The target was a Nudix hydrolase domain-containing protein, from an enzyme family known for cleaving nucleoside diphosphate derivatives. The site consisted mostly of loops, combining the target's N-terminus, an exposed tyrosine and several acidic side chains.

Target sequence: MATPDFVLALRAKIGTDPLWLPGAIAVVCKDDLVLMVRRSDTGAWTPVTGIIDPGEQPAAAAVRETLEETGVVADPIRLASVDVSGEVVYPNGDRTRFVDLTFRLAWVSGEPYPADGENTEARWFPRDALPEMTAEMRTRVDAGLSDEVSARFKTSPPD

Starting sequence of the 65-residue, three-helix minibinder: NEEVKAIYQLMKKYLTEEEVNEVFAEAVKRLLELGIDPKRKNPEAYALILAEVAAERLKEKGLQQ

This is the structural model for those sequences.
Amino acid sequence: MATPDFVLALRAKIGTDPLWLPGAIAVVCKDDLVLMVRRSDTGAWTPVTGIIDPGEQPAAAAVRETLEETGVVADPIRLASVDVSGEVVYPNGDRTRFVDLTFRLAWVSGEPYPADGENTEARWFPRDALPEMTAEMRTRVDAGLSDEVSARFKTSPPD
Amino acid sequence: NEEVKAIYQLMKKYLTEEEVNEVFAEAVKRLLELGIDPKRKNPEAYALILAEVAAERLKEKGLQQ
């Protein structure tokens, strides 16, 4: 995900000190297919993710990031889960933790492609043949694919 | 980005899906080699590099005919 200007401004003031940020995760479905992207930085497969901008609604961020990264237009359906990530320590020493809001989205239009260079691939996977991903991310994807109406949440500290 | 979308749509007319994926992967590789961070939005640089890689691949395809 791209580093927004507001994060850069905060880092200029706090250095590498721990920062927590709101993240949106988009589980975009088209029939039995799930939208996945292959990150340019890690080579890992994930759903579309992005930082929620100041004043932006989380569902709007999920929609915006999906469009920006893949060219896909999708509508938000429901909040699927809320959880906190483990701490990420970036190569430059920046320490970040995310509050991640995962949404189920329904495909409206467009075919996925790497629209902004953050990913090297953007494509559909069958929901029963998803690529390998971290257990943490798989849990979020599973929440988005569930028929449950209520969003999932945790009360235990992150691992 | 309208320019990236236009390039993508042009490639779809002449290239297989696998070939299109290869063009995007090569474009990102060139961004990184130039020191352009994909996480820092630079839509003009991405579109320019993508156009160059796409043109090279389309030329190679035409030369095989």
């Amino acid at each position: 995900m791209a580093t927004p200007d507001f994060v850069l401004a905060l880092r200029a003031k706090i250095g590498t000190d721990p920062l927590w940020l709101p993240g949106a995760i988009a589980v975009v479905c088209k029939d039995d297919l799930v939208l996945m992207v292959r990150r340019s930085d890690t080579g890992a497969w994930t759903p579309v993710t992005g930082i929620i901008d100041p004043g932006e609604q989380p569902a709007a961020a999920a929609v915006r990031e999906t469009l920006e990264e893949t060219g896909v237009v999708a509508d938000p359906i429901r909040l699927a889960s809320v959880d906190v990530s483990g701490e990420v320590v970036y190569p430059n020493g920046d320490r970040t933790r995310f509050v991640d809001l995962t949404f189920r989205l329904a495909w409206v239009s467009g075919e996925p492609y790497p629209a902004d260079g953050e990913n090297t691939e953007a494509r559909w996977f069958p929901r029963d043949a998803l690529p390998e991903m971290t257990a943490e991310m798989r849990t979020r994807v599973d929440a988005g694919l569930s028929d449950e109406v209520s969003a999932r949440f945790k009360t235990s500290p992150p691992d | 980005n309208e320019e990236v979308k236009a390039i993508y749509q042009l490639m779809k007319k002449y290239l297989t899906e696998e070939e299109v994926n290869e063009v995007f992967a090569e474009a990102v590789k060139r961004l990184l080699e130039l020191g352009i961070d994909p996480k820092r939005k630079n839509p003009e640089a991405y579109a320019l590099i993508l156009a160059e890689v796409a043109a090279e691949r389309l030329k190679e395809k035409g030369l095989q005919q």

At the outset, binder Val4, Lys5, Tyr8 and Phe24 surrounded target Tyr113, while binder Tyr46 lay along target Pro114 to Gly117. Binder Lys39, Arg40 and Lys41 met the target's N-terminal segment, and the two lysines also formed salt bridges with target Asp41 and Glu68.

All structures described here, and every gain, loss or neutral result, were computational estimates rather than measurements. Each mutant was compared with the parent sequence, meaning the best design at that point.

## Mutant 1: positions 12 and 28

Lysine 12 to proline with valine 28 to tyrosine seemed, by prediction, highly unfavorable to binding. Binder Lys12 had grazed target Glu111 and binder Val28 had rested on target Thr120, but the mutant could not be placed reliably. Proline may have disrupted the first helix, or tyrosine may have crowded the interface.

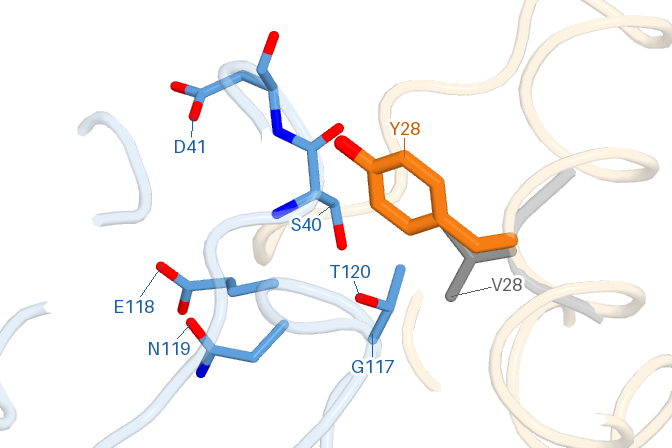
Valine 28 to tyrosine overlaid on the parent's pose, with the old side chain gray, the new one orange and target residues, including Ser40 and Thr120, blue. Throughout, dashed lines are the polar contacts of just the one model drawn; the text goes by what most predictions agree on, which may be fewer bonds.

## Mutant 2: positions 21, 28 and 32

Asparagine 21 to arginine, valine 28 to alanine and leucine 32 to asparagine shifted predicted binding favorably, and all were carried forward. Binder Arg21 only brushed target Glu121, though their charges were complementary. Binder Ala28 gave up most of the packing against target Thr120, and position 32 had no stable contact before or after. Binder Lys41 no longer sat near target Arg64, possibly easing repulsion, but the contacts offered no clear explanation.

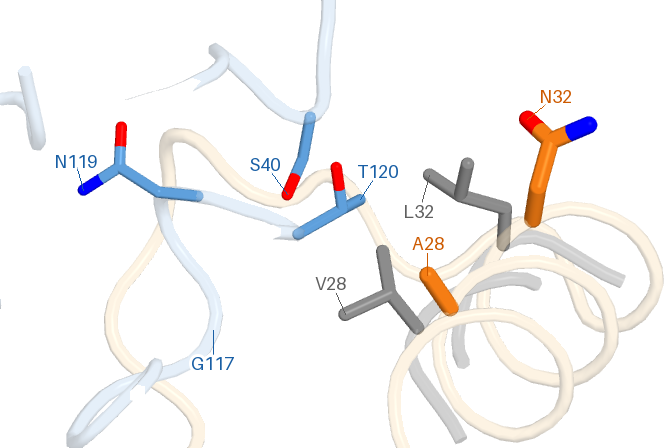
Valine 28 to alanine and leucine 32 to asparagine, near target Ser40, Gly117 and Thr120.

## Mutant 3: positions 8, 31 and 42

The mutant carrying tyrosine 8 to histidine, leucine 31 to alanine and asparagine 42 to arginine performed far worse in prediction than the parent sequence. Binder His8 stayed against target Tyr113 but lost the hydrogen bond to target Glu111. Positions 31 and 42 remained without lasting contacts. The binder also moved, breaking the backbone hydrogen bond between its Lys39 and target Thr3.

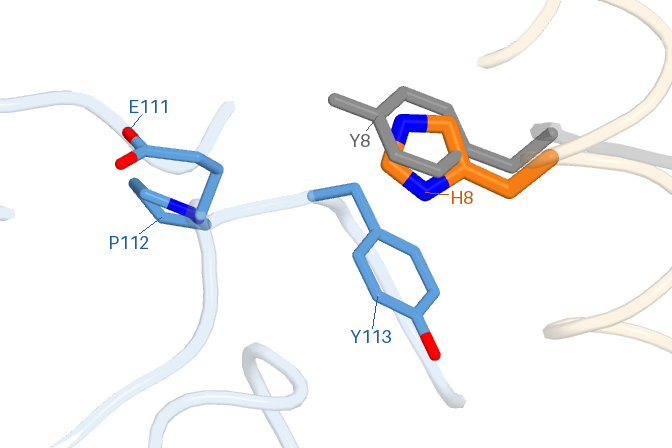
Tyrosine 8 to histidine, with target Glu111, Pro112 and Tyr113.

## Mutant 4: positions 8 and 43

After tyrosine 8 to phenylalanine and proline 43 to arginine, the binder was predicted to hold the target far more loosely. No dependable binding arrangement emerged. Phenylalanine lacked the hydroxyl that had bonded to target Glu111, while binder Pro43, though without a stable contact, may have shaped the third helix. Their effects could not be separated.

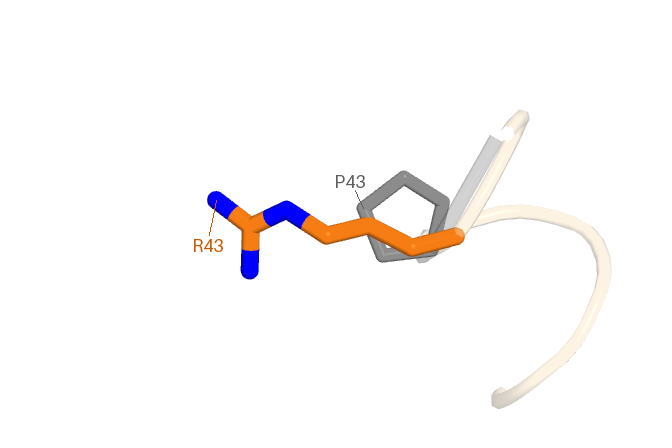
Proline 43 to arginine overlaid on the parent's pose, with no target residue near enough to draw.

## Mutant 5: positions 5 and 39

Lysine 5 to phenylalanine with lysine 39 to valine appeared strongly unfavorable to modelled binding. Binder Phe5 still met target Tyr113. Binder Val39, however, lay against target Asp116 in a shifted pose, without lysine's backbone bond to target Thr3 or salt bridge to target Asp41. Losing that polar anchor plausibly outweighed the packing gained elsewhere.

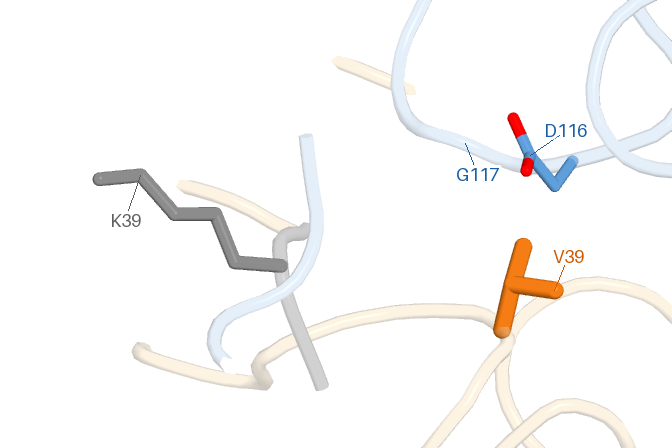
Lysine 39 to valine near target Asp116 and Gly117, with the parent overlaid on the new pose.

## Mutant 6: positions 4 and 5

Valine 4 to isoleucine and lysine 5 to methionine shifted predicted binding sharply for the worse. Binder Ile4 kept its contact with target Ala115 and reached target Tyr113, against which binder Met5 packed as lysine had. These contacts did not account for the decline.

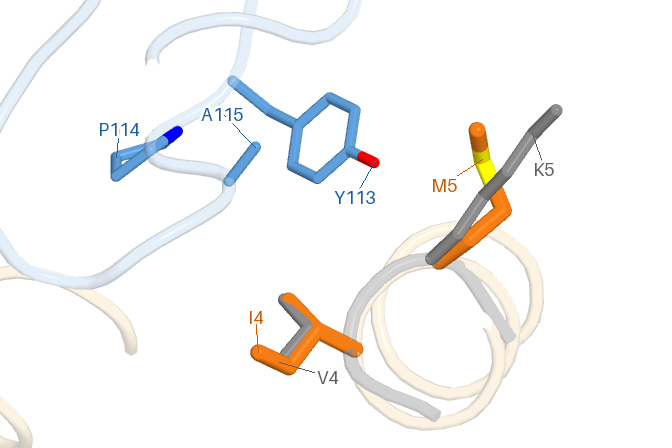
Valine 4 to isoleucine and lysine 5 to methionine, beside target Tyr113, Pro114 and Ala115.

## Mutant 7: positions 1 and 8

The mutant combining asparagine 1 to serine with tyrosine 8 to histidine was computed to perform far worse than the parent sequence. The binder's first residue only skimmed the target in either form. Binder His8 again retained target Tyr113 but lost the bond to target Glu111, suggesting that the smaller ring could not serve both.

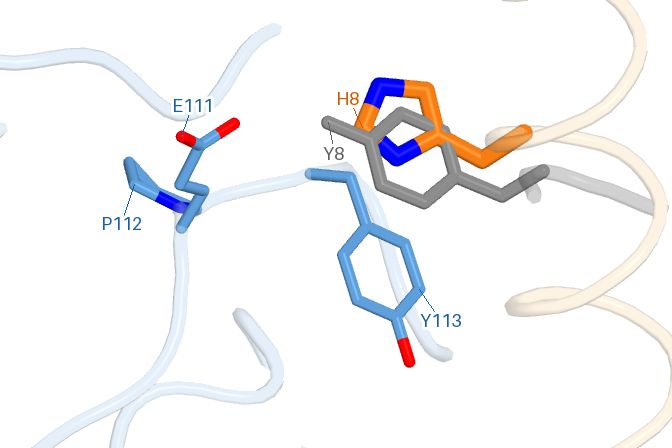
Tyrosine 8 to histidine, opposite target Glu111 and Tyr113.

## Mutant 8: positions 21 and 39

After arginine 21 to lysine and lysine 39 to alanine, the binder's expected hold on the target was looser. Binder Ala39 lost the links to target Thr3 and Asp41, and binder Phe24 left target Tyr113. New salt bridges, from binder Lys21 to target Glu121 and binder Arg40 to target Asp5, apparently did not compensate. Lys21 also approached the positive charge of target Arg123.

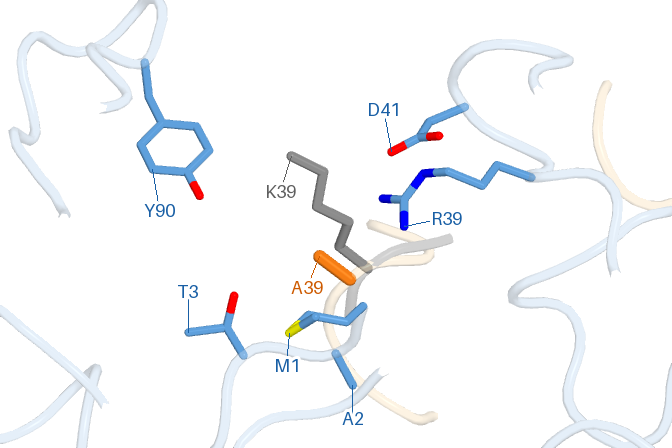
Lysine 39 to alanine, with target Ala2, Thr3 and Asp41.

## Mutant 9: positions 1, 8 and 39

Asparagine 1 to threonine, tyrosine 8 to lysine and lysine 39 to leucine seemed very unfavorable to predicted binding. The mutant's placement was uncertain. Binder Asn1 had been peripheral, so the likelier causes were removal of the ring beside target Tyr113 and of the charge paired with target Asp41.

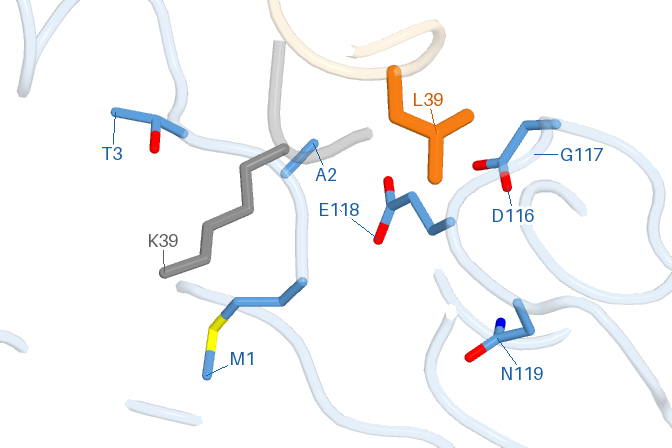
Lysine 39 to leucine overlaid on the parent's pose, near target Thr3, Asp116 and Glu118.

## Mutant 10: positions 5 and 21

Placed in the parent sequence, lysine 5 to leucine and arginine 21 to glutamate shifted computed binding steeply downward. The original residues had touched target Tyr113 and, faintly, Glu121; the mutant gave no trustworthy complex. Both substitutions made the binder more negative, which may have suited this acidic site poorly.

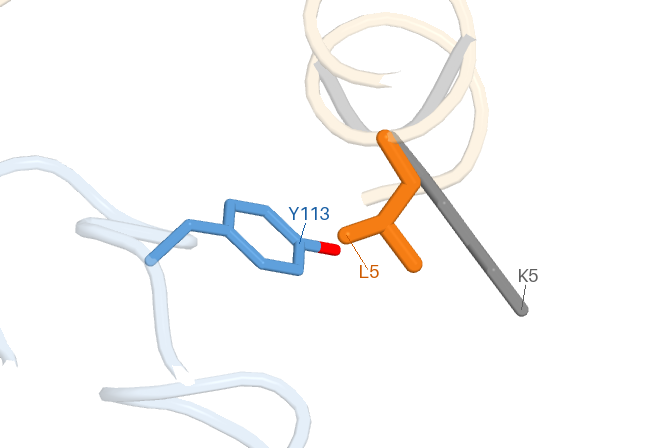
Lysine 5 to leucine overlaid on the parent's pose, beside target Tyr113.

## Mutant 11: positions 42 and 43

The mutant with asparagine 42 to arginine and proline 43 to arginine performed far better in prediction and became the parent sequence. Neither original residue had engaged the target steadily. Now binder Arg42 lay against target Ala2 and formed a salt bridge with target Glu118, while binder Arg43 paired with target Glu68 and Asp116. The pose shifted, bringing binder Leu31 onto target Gly117 and binder Asp37 into hydrogen bonds with target Thr3.

The long, positive side chains appeared well matched to this cluster of carboxylates. Each had featured earlier in a much poorer mutant, so they may have needed each other, or their earlier companions may have masked a benefit.

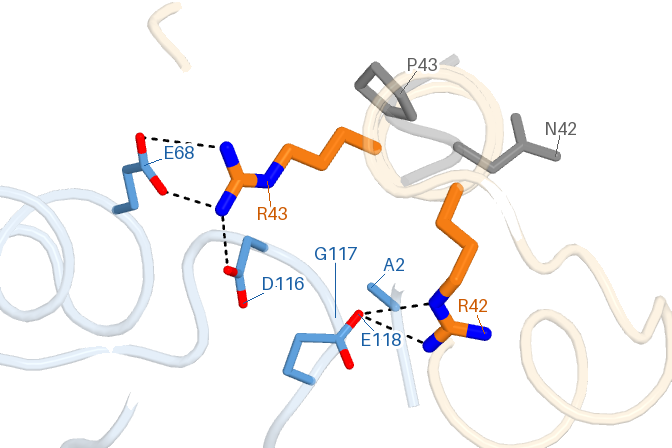
Asparagine 42 to arginine and proline 43 to arginine, with target Ala2, Glu68, Asp116 and Glu118.

## Mutant 12: positions 21 and 28

After arginine 21 to asparagine and alanine 28 to isoleucine, the binder was predicted to hold on about as tightly as the parent sequence, which was retained. Binder Ile28 settled against target Gly117 and Thr120, but binder Asn21 lost contact with target Glu121 and binder Leu31 left Gly117. The gains and losses may have cancelled.

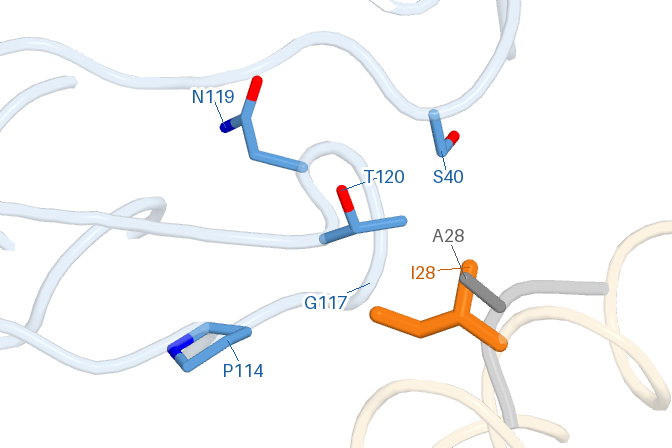
Alanine 28 to isoleucine, near target Ser40, Gly117 and Thr120.

## Mutant 13: positions 4 and 8

Valine 4 to histidine with tyrosine 8 to glutamate appeared highly unfavorable to computed binding. Binder His4 gained a hydrogen bond to the backbone of target Ala115, but binder positions 4, 5 and 8 all lost their packing on target Tyr113. Binder Glu8 also lacked the bond to target Glu111 and may have repelled it.

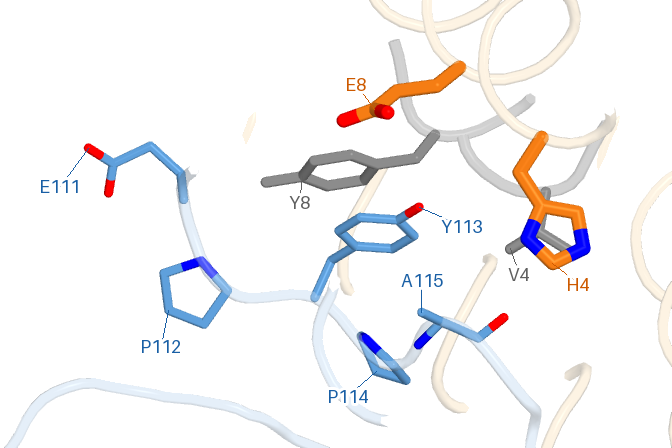
Valine 4 to histidine and tyrosine 8 to glutamate, with target Glu111, Tyr113 and Ala115.

## Mutant 14: positions 31 and 38

Leucine 31 to tyrosine and proline 38 to histidine shifted modelled binding unfavorably. Binder Tyr31 hydrogen-bonded to target Glu118, while binder Arg42 lost its salt bridge to that residue, suggesting competition for one carboxylate. Binder His38 preserved the contact with target Leu8, but neighboring binder Asp37 lost a hydrogen bond to target Thr3.

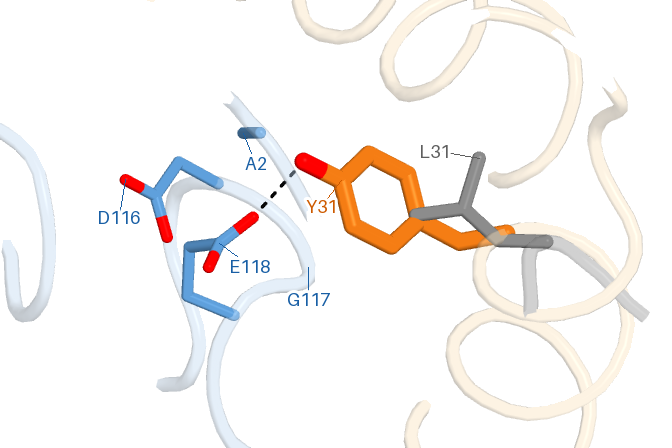
Leucine 31 to tyrosine, beside target Gly117 and Glu118.

## Mutant 15: positions 38 and 42

The mutant pairing proline 38 to lysine with arginine 42 to valine was predicted to perform far worse than the parent sequence. Binder Val42 still touched target Ala2 but could not form the salt bridge to target Glu118. Binder Lys38 met target Asp5 as well as Leu8, and binder Asp37 again lost a bond to target Thr3. Either lost interaction could have mattered.

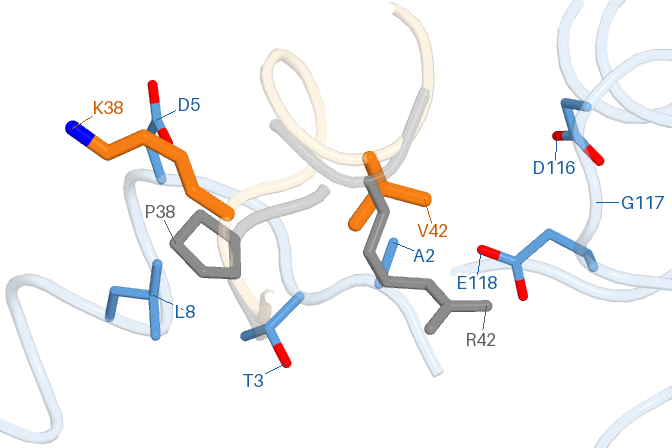
Arginine 42 to valine and proline 38 to lysine, with target Ala2, Asp5, Leu8 and Glu118.

## Mutant 16: positions 8 and 37

After tyrosine 8 to phenylalanine and aspartate 37 to glutamate, the binder's predicted hold was tighter, and both substitutions were carried forward. Binder Phe8 packed against target Glu111 and Tyr113, so tyrosine's hydrogen bond was dispensable here, despite the outcome of mutant 4. Binder Glu37 kept the hydrogen bonds to target Thr3 and added packing on target Thr3 and Leu8. Its extra reach may have outweighed the nearby negative charge of target Asp94. Binder Arg42 also gained contact with target Met1.

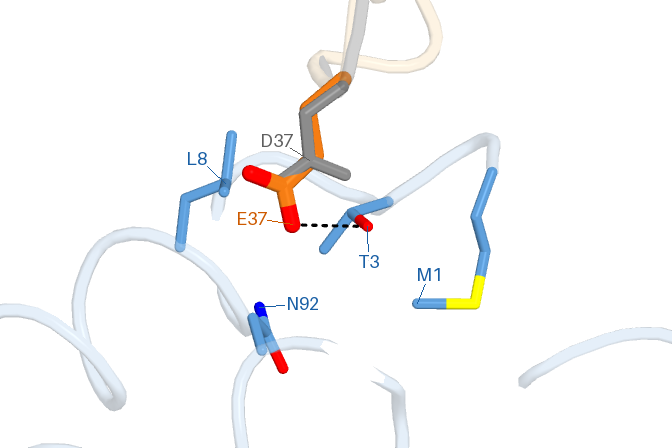
Aspartate 37 to glutamate, with target Met1, Thr3, Leu8 and Asn92.

## Mutant 17: positions 5 and 38

Lysine 5 to glutamate with proline 38 to serine seemed inconsequential for predicted binding, and neither was kept. Binder Glu5 still lay against target Tyr113, suggesting that positive charge was not essential there. Binder Ser38 traded packing on target Leu8 for a hydrogen bond to target Asp5, while binder Glu37 lost part of its contact with target Thr3.

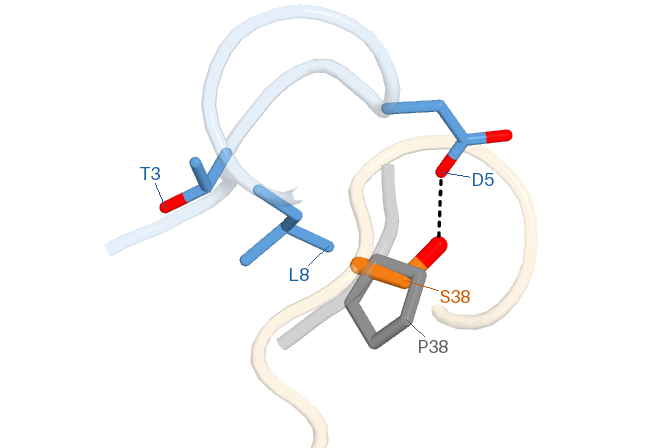
Proline 38 to serine, near target Thr3, Asp5 and Leu8.

## Mutant 18: positions 8 and 32

Phenylalanine 8 to histidine and asparagine 32 to proline shifted expected binding far in the unfavorable direction. Binder His8 kept only its contact with target Tyr113, binder Val4 and Lys5 left that ring, and binder Lys12 lost its salt bridge to target Glu111. Binder Pro32 replaced a hydrogen bond to target Ser40 with simple packing and may also have strained the second helix.

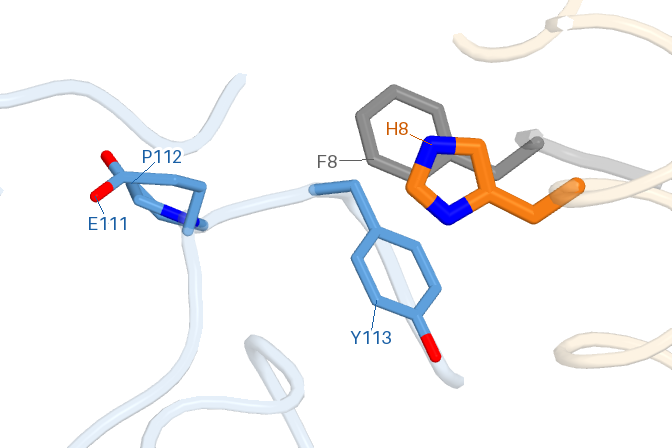
Phenylalanine 8 to histidine, with target Glu111, Pro112 and Tyr113.

## The resulting design and the target's preferences

Mutant 16 was the best design overall, with a confidently modelled interface and far better predicted binding than the start. It carried Phe8, Arg21, Ala28, Asn32, Glu37, Arg42 and Arg43.

Final sequence: NEEVKAIFQLMKKYLTEEEVREVFAEAAKRLNELGIEPKRKRREAYALILAEVAAERLKEKGLQQ

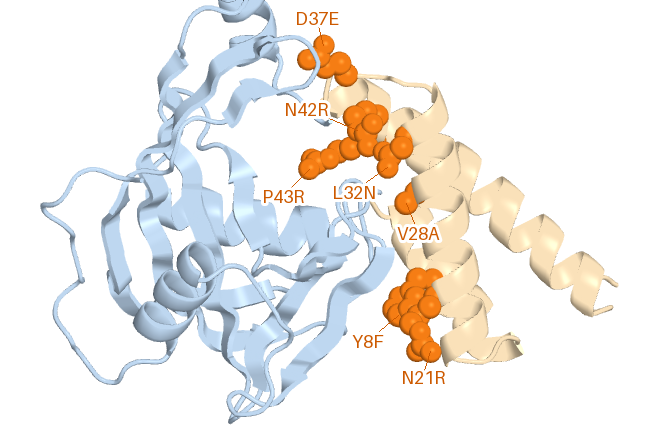
The whole final complex, with the target pale blue, the binder pale orange and side chains that differ from the start as orange spheres.

Because substitutions always came in groups, preferences at single positions remained inferences. The predictions favored arginines at binder positions 42 and 43 together, facing target Glu118, Glu68 and Asp116. Around target Tyr113, they favored phenylalanine or tyrosine at binder position 8, supported by valine at 4 and a long, charged side chain at 5. Binder Phe24 and Tyr46 lined the same target loop but were never varied. At the target's N-terminus, the favored arrangement had binder Glu37 and Lys39 bonding through their backbones to target Thr3, with the lysine also reaching target Glu65 and Glu68. Binder positions 21, 28 and 38 tolerated some change.

The predictions disfavored mutants with histidine or a charged residue at binder position 8, a hydrophobic replacement at 5 or 39, valine at 42, tyrosine at 28 or 31, or proline within the first two helices. Added contacts generally did not help when the packing around target Tyr113, the bonds to target Thr3 or the arginine salt bridges were lost in exchange.